# Designing an antibody Fv against a STAS-like domain-containing protein

The target, a STAS-like domain-containing protein from Desulfovirgula thermocuniculi: MRLFLGRYGPCLAGRALGREVRERIRETLAGSDRVILDFGGVEVASHGFCDEAFGKLAQEMGFSAFKRAVRFSNCSEDVAAVVRYALRERSRAVEGV

The starting Fv, with VH and VL each numbered sequentially: VH: QVQLVQSGAEVKKPGSSVKVSCKASGGTSNLFLISWVRQAPGQGLEWMGWIITIYGITNYAQKFQGRVIITADESSNTAYMELNSLKSEDTAVYYCAKVLTKFKYSGGGYTYTMEVIWGQGTMVTVSS VL: DIVLTQTPLSLPVSLGDQASISCRSSQSIEDDFFDSSLHWYLQKPGQSPKLLIYKVSNRASGVPDRFSGSGSGTDFTLKISRVEAEDLGVYFCSQSDFDNVITFGAGTKLELK

A model of the two together, with the target as the first chain:
């Protein structure tokens, strides 16, 4: 199952949008084992958005389960750097608990 | 058209520091993610680190951890790389680089294209 | 860190030859999370590197179709179908891993016999 994040515009910002995207991913995973998050057309993804949408979800699911279920596609290097950073922050927080 | 213009060549003594600048001009892109790469004479390319300028988030290669400081000035669209405790082995050309991504909508989907913009390089010579 | 091993380190050719350059990674770079970030650059003497191939097989803008990239897992190849004088120089592969660490291969010098 593929979700096109560019539908929300070229700039993915704000924690409210991040929560909306997290819920959309969760709904998709209820009906499918895997989701591909397609960043085509996305020029910017803010840290707050990435943390809400992906960081918190990975923490909630567990990183092993998240890695098996979620793939990031068509990320610019700018966007990928922010996504990886948000995921790494949440991974370290889980380890510290 | 985005261009990255670096500061001029420098000659340094062992134990000193160097700070190289990289200014983006042309185009509409912010620096955002800028990498620093060096190349010793006759040698290969070596990634030193990058910065996400708006957040001040850095990532350094393990080899340079503790010696390199990468910073940015958003108001001047300029990134900086400072290398401390210089040794003769640090004699190299230092490059900044930025990846640009373009998306093109056609046939009901997006196609991804990538470009890499390199600065002209800054020669740093470390000698007694 | 992921080590990229290029072979050969020196590749003598005649103009018009086919050339093939290998890049082998110390672990799979078929990332379960992100697209593969295996790229190829050409650097001519006194110049900055130039991107040739990105994400394994995609030619950068303005790169002639005599250049092609292929591979998967740990084994990647750059091919030049008919070497021209402007193709001479040093070729590097690179990758970016999940921790945002970038590494380069040591380079392959394409030079005249």
């Amino acid at each position: 199952m593929r979700l096109f994040l560019g539908r929300y515009g070229p700039c993915l910002a704000g924690r409210a949008l991040g929560r909306e995207v997290r819920e959309r991913i969760r709904e998709t995973l209820a009906g499918s084992d895997r989701v591909i998050l397609d960043f085509g057309g996305v020029e910017v993804a803010s840290h707050g958005f990435c943390d809400e949408a992906f960081g918190k979800l990975a923490q909630e699911m567990g990183f092993s389960a998240f890695k098996r279920a979620v793939r990031f596609s068509n990320c610019s290097e700018d966007v990928a750097a922010v996504v990886r950073y948000a995921l790494r922050e949440r991974s370290r927080a889980v380890e510290g608990v | 058209q985005v261009q990255l213009v670096q500061s001029g060549a420098e000659v340094k003594k062992p134990g000193s520091s160097v700070k190289v600048s990289c200014k983006a001009s042309g185009g509409t892109s912010n620096l955002f993610l800028i990498s620093w790469v060096r190349q010793a004479p006759g040698q290969g390319l070596e990634w030193m680190g990058w910065i996400i300028t708006i957040y001040g988030i850095t990532n350094y290669a393990q080899k340079f951890q503790g010696r390199v400081i990468i910073t940015a000035d958003e108001s001047s669209n300029t990134a900086y790389m400072e290398l401390n405790s210089l040794k003769s082995e640090d004699t190299a050309v230092y490059y900044c680089a930025k990846v640009l991504t373009k998306f093109k909508y056609s046939g009901g989907g997006y196609t991804y294209t990538m470009e890499v913009i390199w600065g002209q390089g800054t020669m740093v010579t470390v000698s007694s | 860190d992921i080590v990229l091993t290029q072979t050969p380190l020196s590749l003598p050719v005649s103009l018009g030859d086919q050339a093939s350059i290998s890049c082998r990674s110390s672990q799979s770079i078929e990332d379960d999370f992100f697209d593969s970030s295996l790229h190829w650059y050409l650097q001519k003497p006194g110049q900055s590197p130039k991107l040739l191939i990105y994400k394994v097989s995609n030619r950068a803008s303005g790169v002639p179709d005599r250049f092609s990239g292929s591979g998967s897992g740990t084994d990647f190849t750059l091919k030049i179908s008919r070497v021209e004088a402007e193709d001479l120089g040093v070729y590097f592969c690179s990758q970016s891993d999940f921790d945002n660490v970038i590494t380069f291969g040591a380079g392959t010098k394409l030079e005249l016999k």

Every structure and binding effect described here is computed, and none has been measured.

## Round 1: VL S96E

VL Ser96, in CDR-L3, hydrogen-bonds to the target's Arg84. With glutamate in its place, predicted affinity decreases sharply.

Glu96 forms a salt bridge with Arg84, but it also sits close to the target's Glu77. The pose shifts, and VL Asp35 and VL Asn100 lose hydrogen bonds to the target. Repulsion between the glutamates probably outweighs the new ion pair.

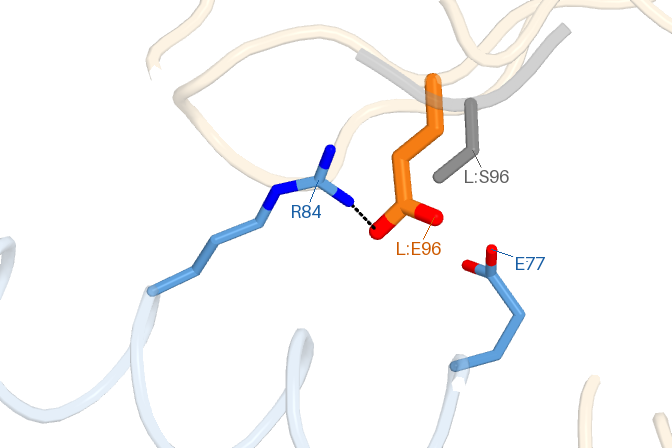
VL S96E beside the target's Glu77 and Arg84, with the old side chain in gray, the new one in orange and target residues in blue. In every panel, a dashed line is a polar contact in that particular model; the text goes by what most predictions agree on, which may be fewer bonds.

## Round 2: VH T101V

VH Thr101, in CDR-H3, rests against the target's Ser76. Valine, which swaps its hydroxyl for a methyl, ranks lower.

Val101 still meets Ser76, and VL gains some packing elsewhere, but VL Asp35 loses its hydrogen bond to the target's Asn74 backbone. The hydroxyl may suit these polar surroundings better, though the local contacts don't show why.

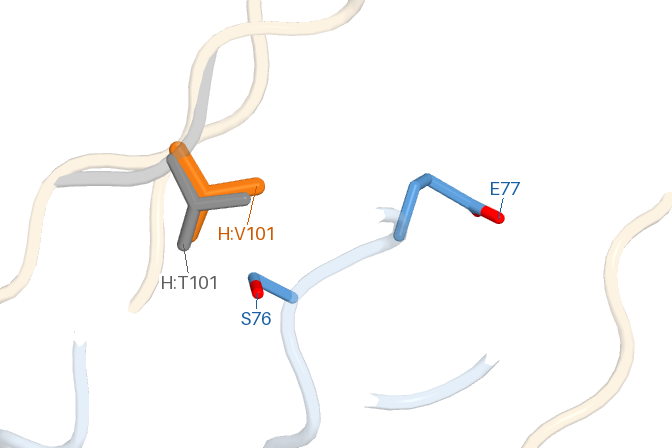
VH T101V with the target's Ser76 and Glu77.

## Round 3: VH F103M and Y112F

These substitutions are both in CDR-H3. Phe103 lies against the target's Gly40, Gly41 and Asn74, while Tyr112 only grazes the stretch from Asn74 to Glu77. Together they are computed to be unfavorable.

Met103 keeps only Gly41, Phe112 packs against Asn74, and the bond from VL Asp35 to Asn74 again disappears. A flat ring may cover the exposed glycine backbone better than methionine does, but either substitution could be responsible.

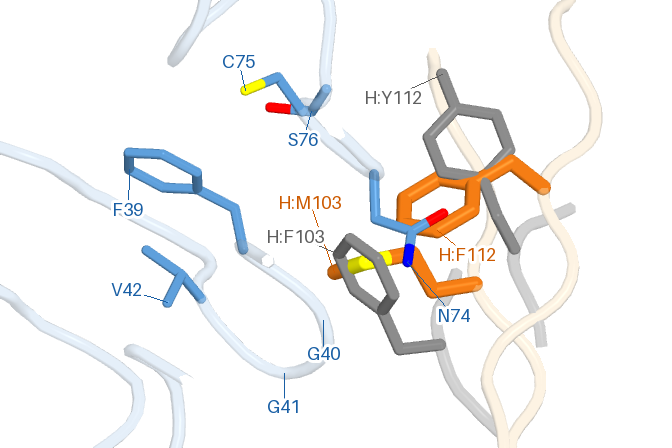
VH F103M and Y112F near the target's Phe39 to Val42 and Asn74 to Ser76.

## Round 4: VL D35Q

VL Asp35, in CDR-L1, makes a salt bridge with the target's Arg71 and a hydrogen bond to the Asn74 backbone. The predicted effect of glutamine here is strongly negative.

Gln35 finds no lasting contact with the target. A short, charged side chain seems to serve both partners in a way that a longer, neutral one cannot.

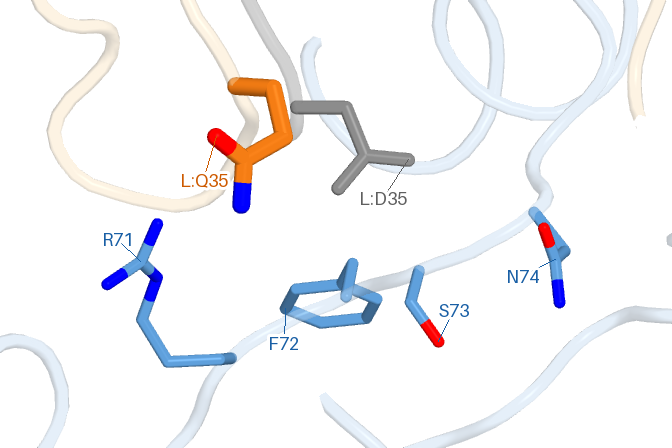
VL D35Q with the target's Arg71, Phe72, Ser73 and Asn74.

## Round 5: VH F103Y

This substitution adds a hydroxyl to VH Phe103, the ring lying on the target's Gly40, Gly41 and Asn74. Predicted affinity increases, and the design becomes the running best.

Tyr103 stays on the glycines and adds hydrogen bonds to the backbone of Asn74 and Ser76. The gain likely comes from satisfying exposed backbone groups while keeping the flat packing surface.

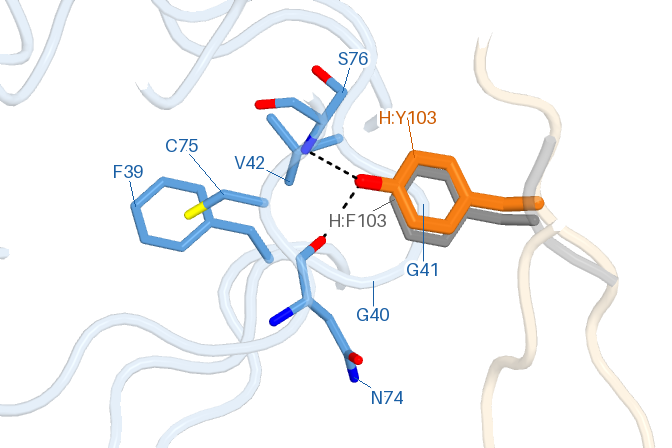
VH F103Y beside the target's loops at Phe39 to Val42 and Asn74 to Ser76.

## Round 6: VL S96I

Isoleucine replaces VL Ser96, the hydrogen-bond partner of the target's Arg84. The result ranks higher, so Ile96 joins VH Tyr103 in the running best.

The hydrogen bond is gone, and Ile96 only brushes Glu77 and Arg84, so direct contacts hardly explain the gain. A branched, uncharged side chain may help shape CDR-L3 without repelling Glu77.

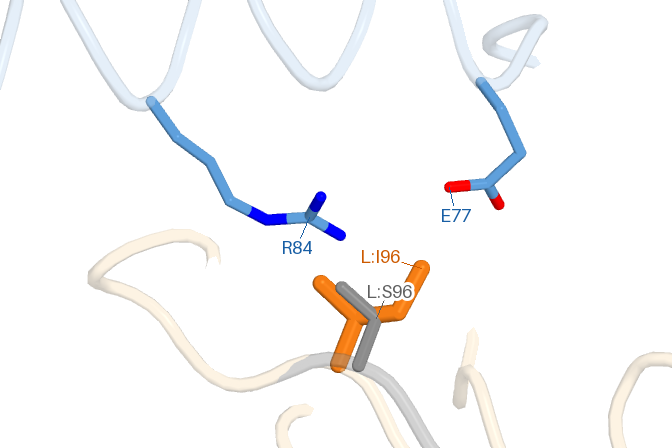
VL S96I with the target's Glu77 and Arg84.

## Round 7: VH Y103W and Y112G

In the running best, VH Tyr103 covers the target's Gly40, Gly41 and Asn74 and bonds to the backbone of Asn74 and Ser76. VH Tyr112 now lies along Asn74 to Ser76 and bonds to the Cys75 backbone. The predicted effect of the double substitution is positive, and both changes are carried forward.

Trp103 keeps the packing and hydrogen-bonds to the Val42 backbone instead. Gly112 makes no stable contact, while VL Ile96 settles against Glu77. Removing one ring may make room for a larger one nearby, but neither substitution can be credited alone.

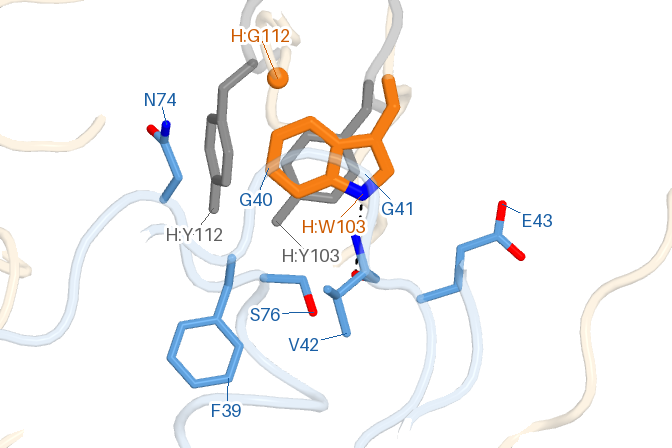
VH Y103W and Y112G near the target's Phe39 to Glu43, Asn74 and Ser76.

## Round 8: VL F34Q and I96D

VL Phe34, in CDR-L1, nestles among the target's Phe72, Ala80, Val83 and Arg84, and VL Ile96 touches Glu77. With glutamine and aspartate in their places, the design ranks far lower.

Gln34 barely reaches the target, and neighboring VL Phe33 loses Phe66 and Lys67. Asp96 pairs with Arg84 but sits near Glu77, echoing round 1. Both the vacated hydrophobic patch and the charge repulsion plausibly contribute.

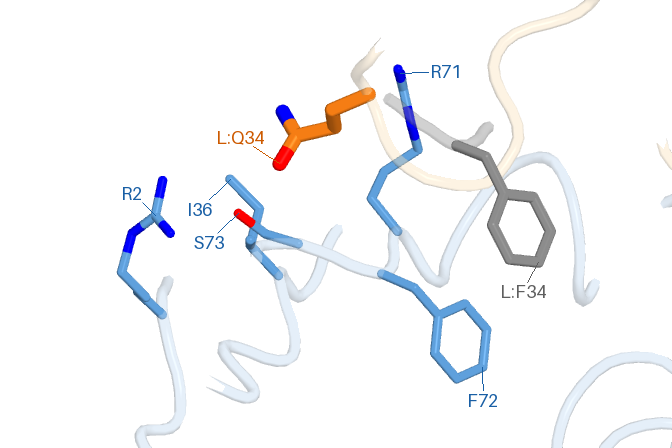
VL F34Q, with the old binder laid onto the new pose, and the target's Arg2, Ile36 and Arg71 to Ser73.

## Round 9: VH K98V and Y110K

In CDR-H3, Lys98 forms a salt bridge with the target's Asp78, and Tyr110 lies over Gly40 and Gly41. Substituting both is computed to be highly unfavorable.

Val98 has no consistent partner. Lys110 keeps Gly41 and makes a backbone hydrogen bond to Asn74, but VH Trp103 loses its bond to Val42. The missing salt bridge and the thinner cover on the glycines are both likely costs, and this round cannot separate them.

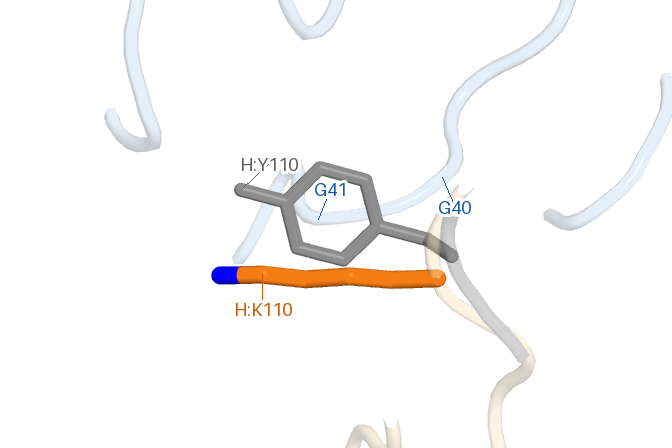
VH Y110K with the target's Gly40 and Gly41.

## Round 10: VH L33N

VH Leu33, in CDR-H1, contacts the target's Glu77, Asp78 and Ala81. Asparagine leaves predicted affinity essentially unchanged, and leucine stays.

Asn33 only skims the same residues. Leucine's packing on this largely acidic surface apparently contributes little.

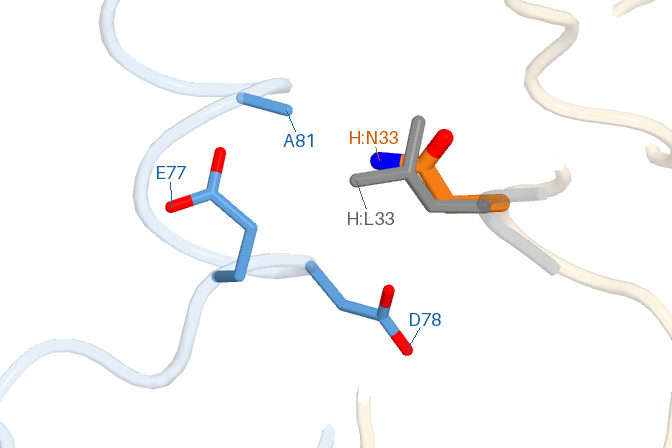
VH L33N with the target's Glu77, Asp78 and Ala81.

## Round 11: VL N100Y

VL Asn100, in CDR-L3, packs against the target's Ala81 and Arg84, hydrogen-bonding to the Ala81 backbone and to Arg84. Tyrosine here has a negative predicted effect.

Tyr100 retains the packing but trades those bonds for one to Glu77. VL Asp32 and VL Lys55 also lose hydrogen bonds to the target. The compact amide probably fits against this helix better than a bulky ring.

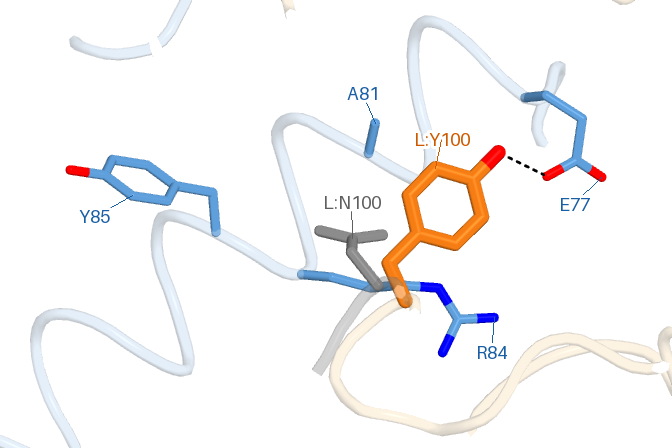
VL N100Y with the target's Glu77, Ala81, Arg84 and Tyr85.

## Round 12: VH I52M

VH Ile52, in CDR-H2, sits just at the edge of contact with the target's Ala81 and Val82. Methionine ranks about level with it and is not kept.

Met52 reaches Ala81, Val82 and Tyr85, but VH Leu33 loses Glu77 and Ala81. The gain and the loss may simply cancel.

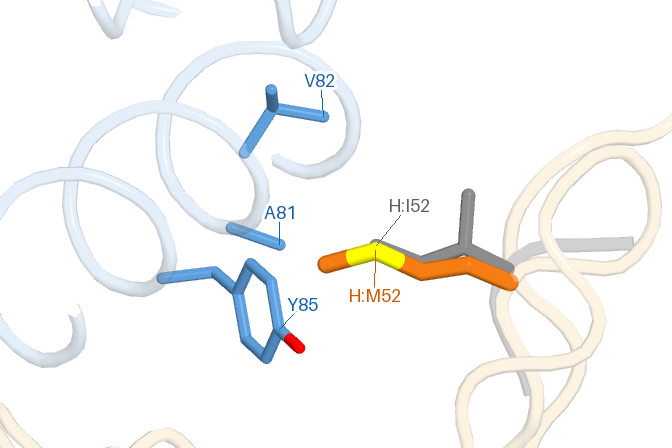
VH I52M with the target's Ala81, Val82 and Tyr85.

## Round 13: VL D32Q

VL Asp32, in CDR-L1, uses its backbone to hydrogen-bond to the target's Arg34. Glutamine is computed to be roughly neutral, so the running best stands.

Gln32 makes the same bond. Because that contact comes from the main chain, the side chain likely matters little.

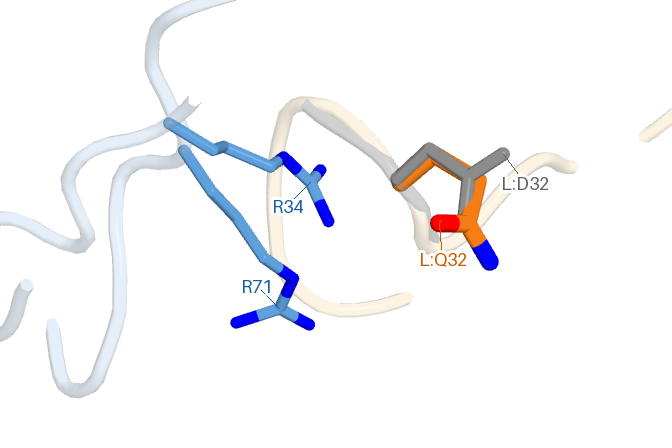
VL D32Q with the target's Arg34 and Arg71.

## Round 14: VL I96Q

Glutamine takes the place of VL Ile96, which leans on the target's Glu77. Predicted affinity decreases.

Gln96 makes only glancing contact with Glu77 and Arg84, and VL Asp32 loses its bond to Arg34. Since glutamine is uncharged, avoiding repulsion seems insufficient here, and side-chain shape may count too.

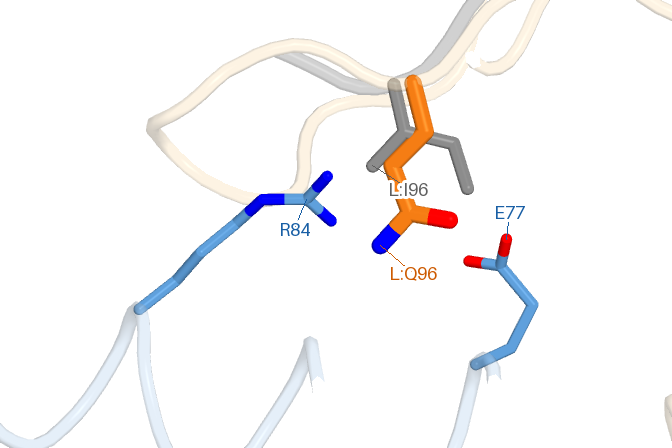
VL I96Q with the target's Glu77 and Arg84.

## Round 15: VL F98I

VL Phe98, in CDR-L3, rests on the target's Leu87 and Arg88. The isoleucine variant ranks about the same, and phenylalanine is retained.

Ile98 gives up that packing and merely grazes Arg84, which suggests that the ring's contacts are dispensable.

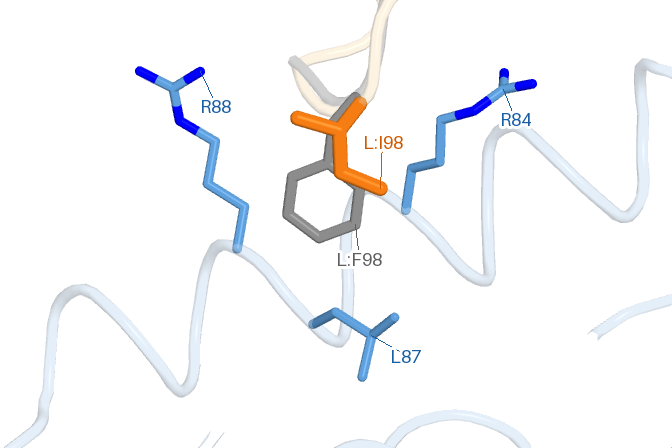
VL F98I with the target's Arg84, Leu87 and Arg88.

## Round 16: VL I96T

VL Ile96, in contact with the target's Glu77, now becomes threonine. The predicted effect is negligible, and isoleucine remains.

Thr96 touches Glu77 and Arg84 as lightly as glutamine does, so packing on Glu77 cannot readily explain their different outcomes. Threonine and isoleucine both branch at the beta carbon, which may favor a useful loop conformation.

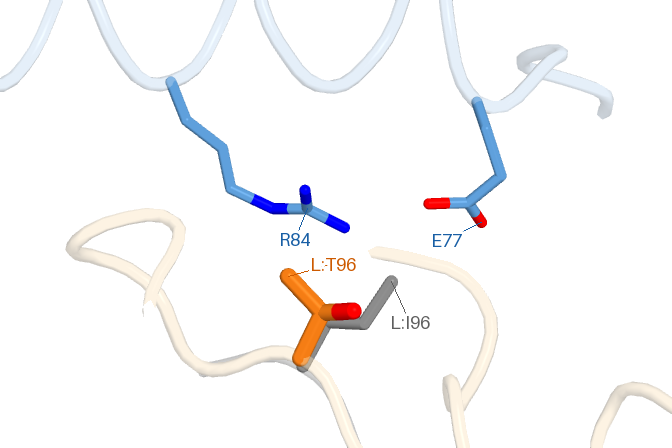
VL I96T with the target's Glu77 and Arg84.

## Round 17: VL D35Y

Tyrosine replaces VL Asp35, the partner of the target's Arg71 and Asn74 backbone. This substitution is computed to be unfavorable.

Tyr35 holds no persistent contact, and VL Asp31, Asp32 and Lys55 lose their hydrogen bonds to the target. Taken with round 4, this suggests that the aspartate helps anchor CDR-L1.

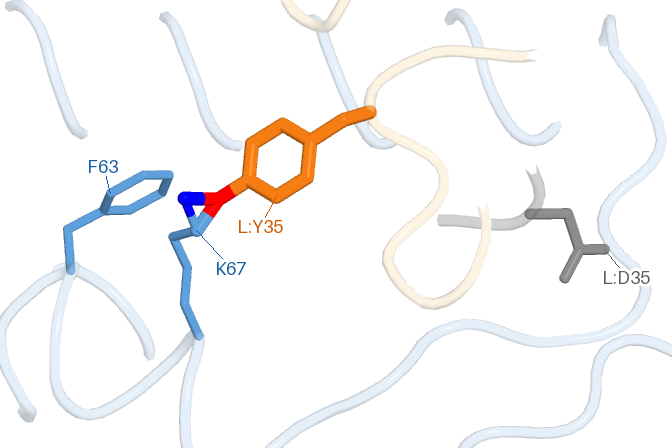
VL D35Y, with the old binder laid onto the new pose, and the target's Phe63 and Lys67.

## The final design

The best design is the one from round 7, carrying VH F103W, VH Y112G and VL S96I. It ranks far higher than the start, and its interface is predicted with confidence.

Its sequence: VH: QVQLVQSGAEVKKPGSSVKVSCKASGGTSNLFLISWVRQAPGQGLEWMGWIITIYGITNYAQKFQGRVIITADESSNTAYMELNSLKSEDTAVYYCAKVLTKWKYSGGGYTGTMEVIWGQGTMVTVSS VL: DIVLTQTPLSLPVSLGDQASISCRSSQSIEDDFFDSSLHWYLQKPGQSPKLLIYKVSNRASGVPDRFSGSGSGTDFTLKISRVEAEDLGVYFCSQIDFDNVITFGAGTKLELK

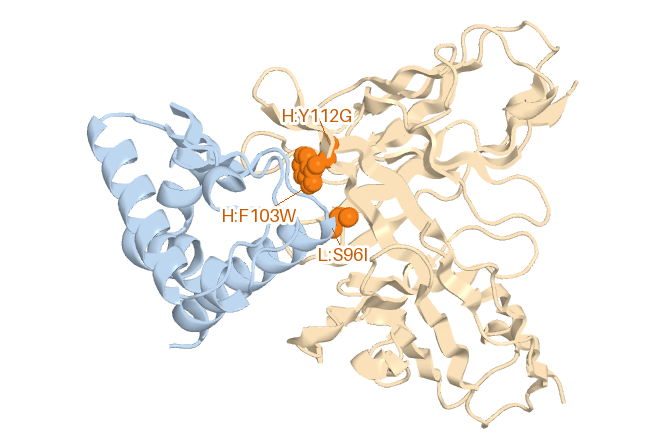
The whole final complex, with the target in pale blue, the binder in pale orange and side chains that differ from the start as orange spheres.

## What this target wants from a binder

The predictions favor a CDR-L1 that grips the target's strand around Arg71 and Phe72. Aspartate at VL 35 has the clearest support, since both replacements rank lower. VL Phe33 and Phe34 cover the adjoining hydrophobic surface, though Phe33 is untested and Phe34 is changed only in a pair.

Over the target's Gly40 and Gly41, the predictions favor an aromatic ring at VH 103 that can hydrogen-bond to backbone: tyrosine, or tryptophan together with glycine at VH 112. Threonine is preferred to valine at VH 101. VH Tyr110 and the salt bridge from VH Lys98 to Asp78 look worth keeping, on evidence from a joint substitution.

Along the helix bearing Glu77 and Arg84, the computed preference is for asparagine at VL 100 and an uncharged, beta-branched residue at VL 96. VH 33, VH 52, VL 32 and VL 98 each tolerate the one alternative tried. The predictions argue against bulk at VL 100, glutamine at VL 96 and especially an acid at VL 96, where pairing with Arg84 also brings a negative charge next to Glu77.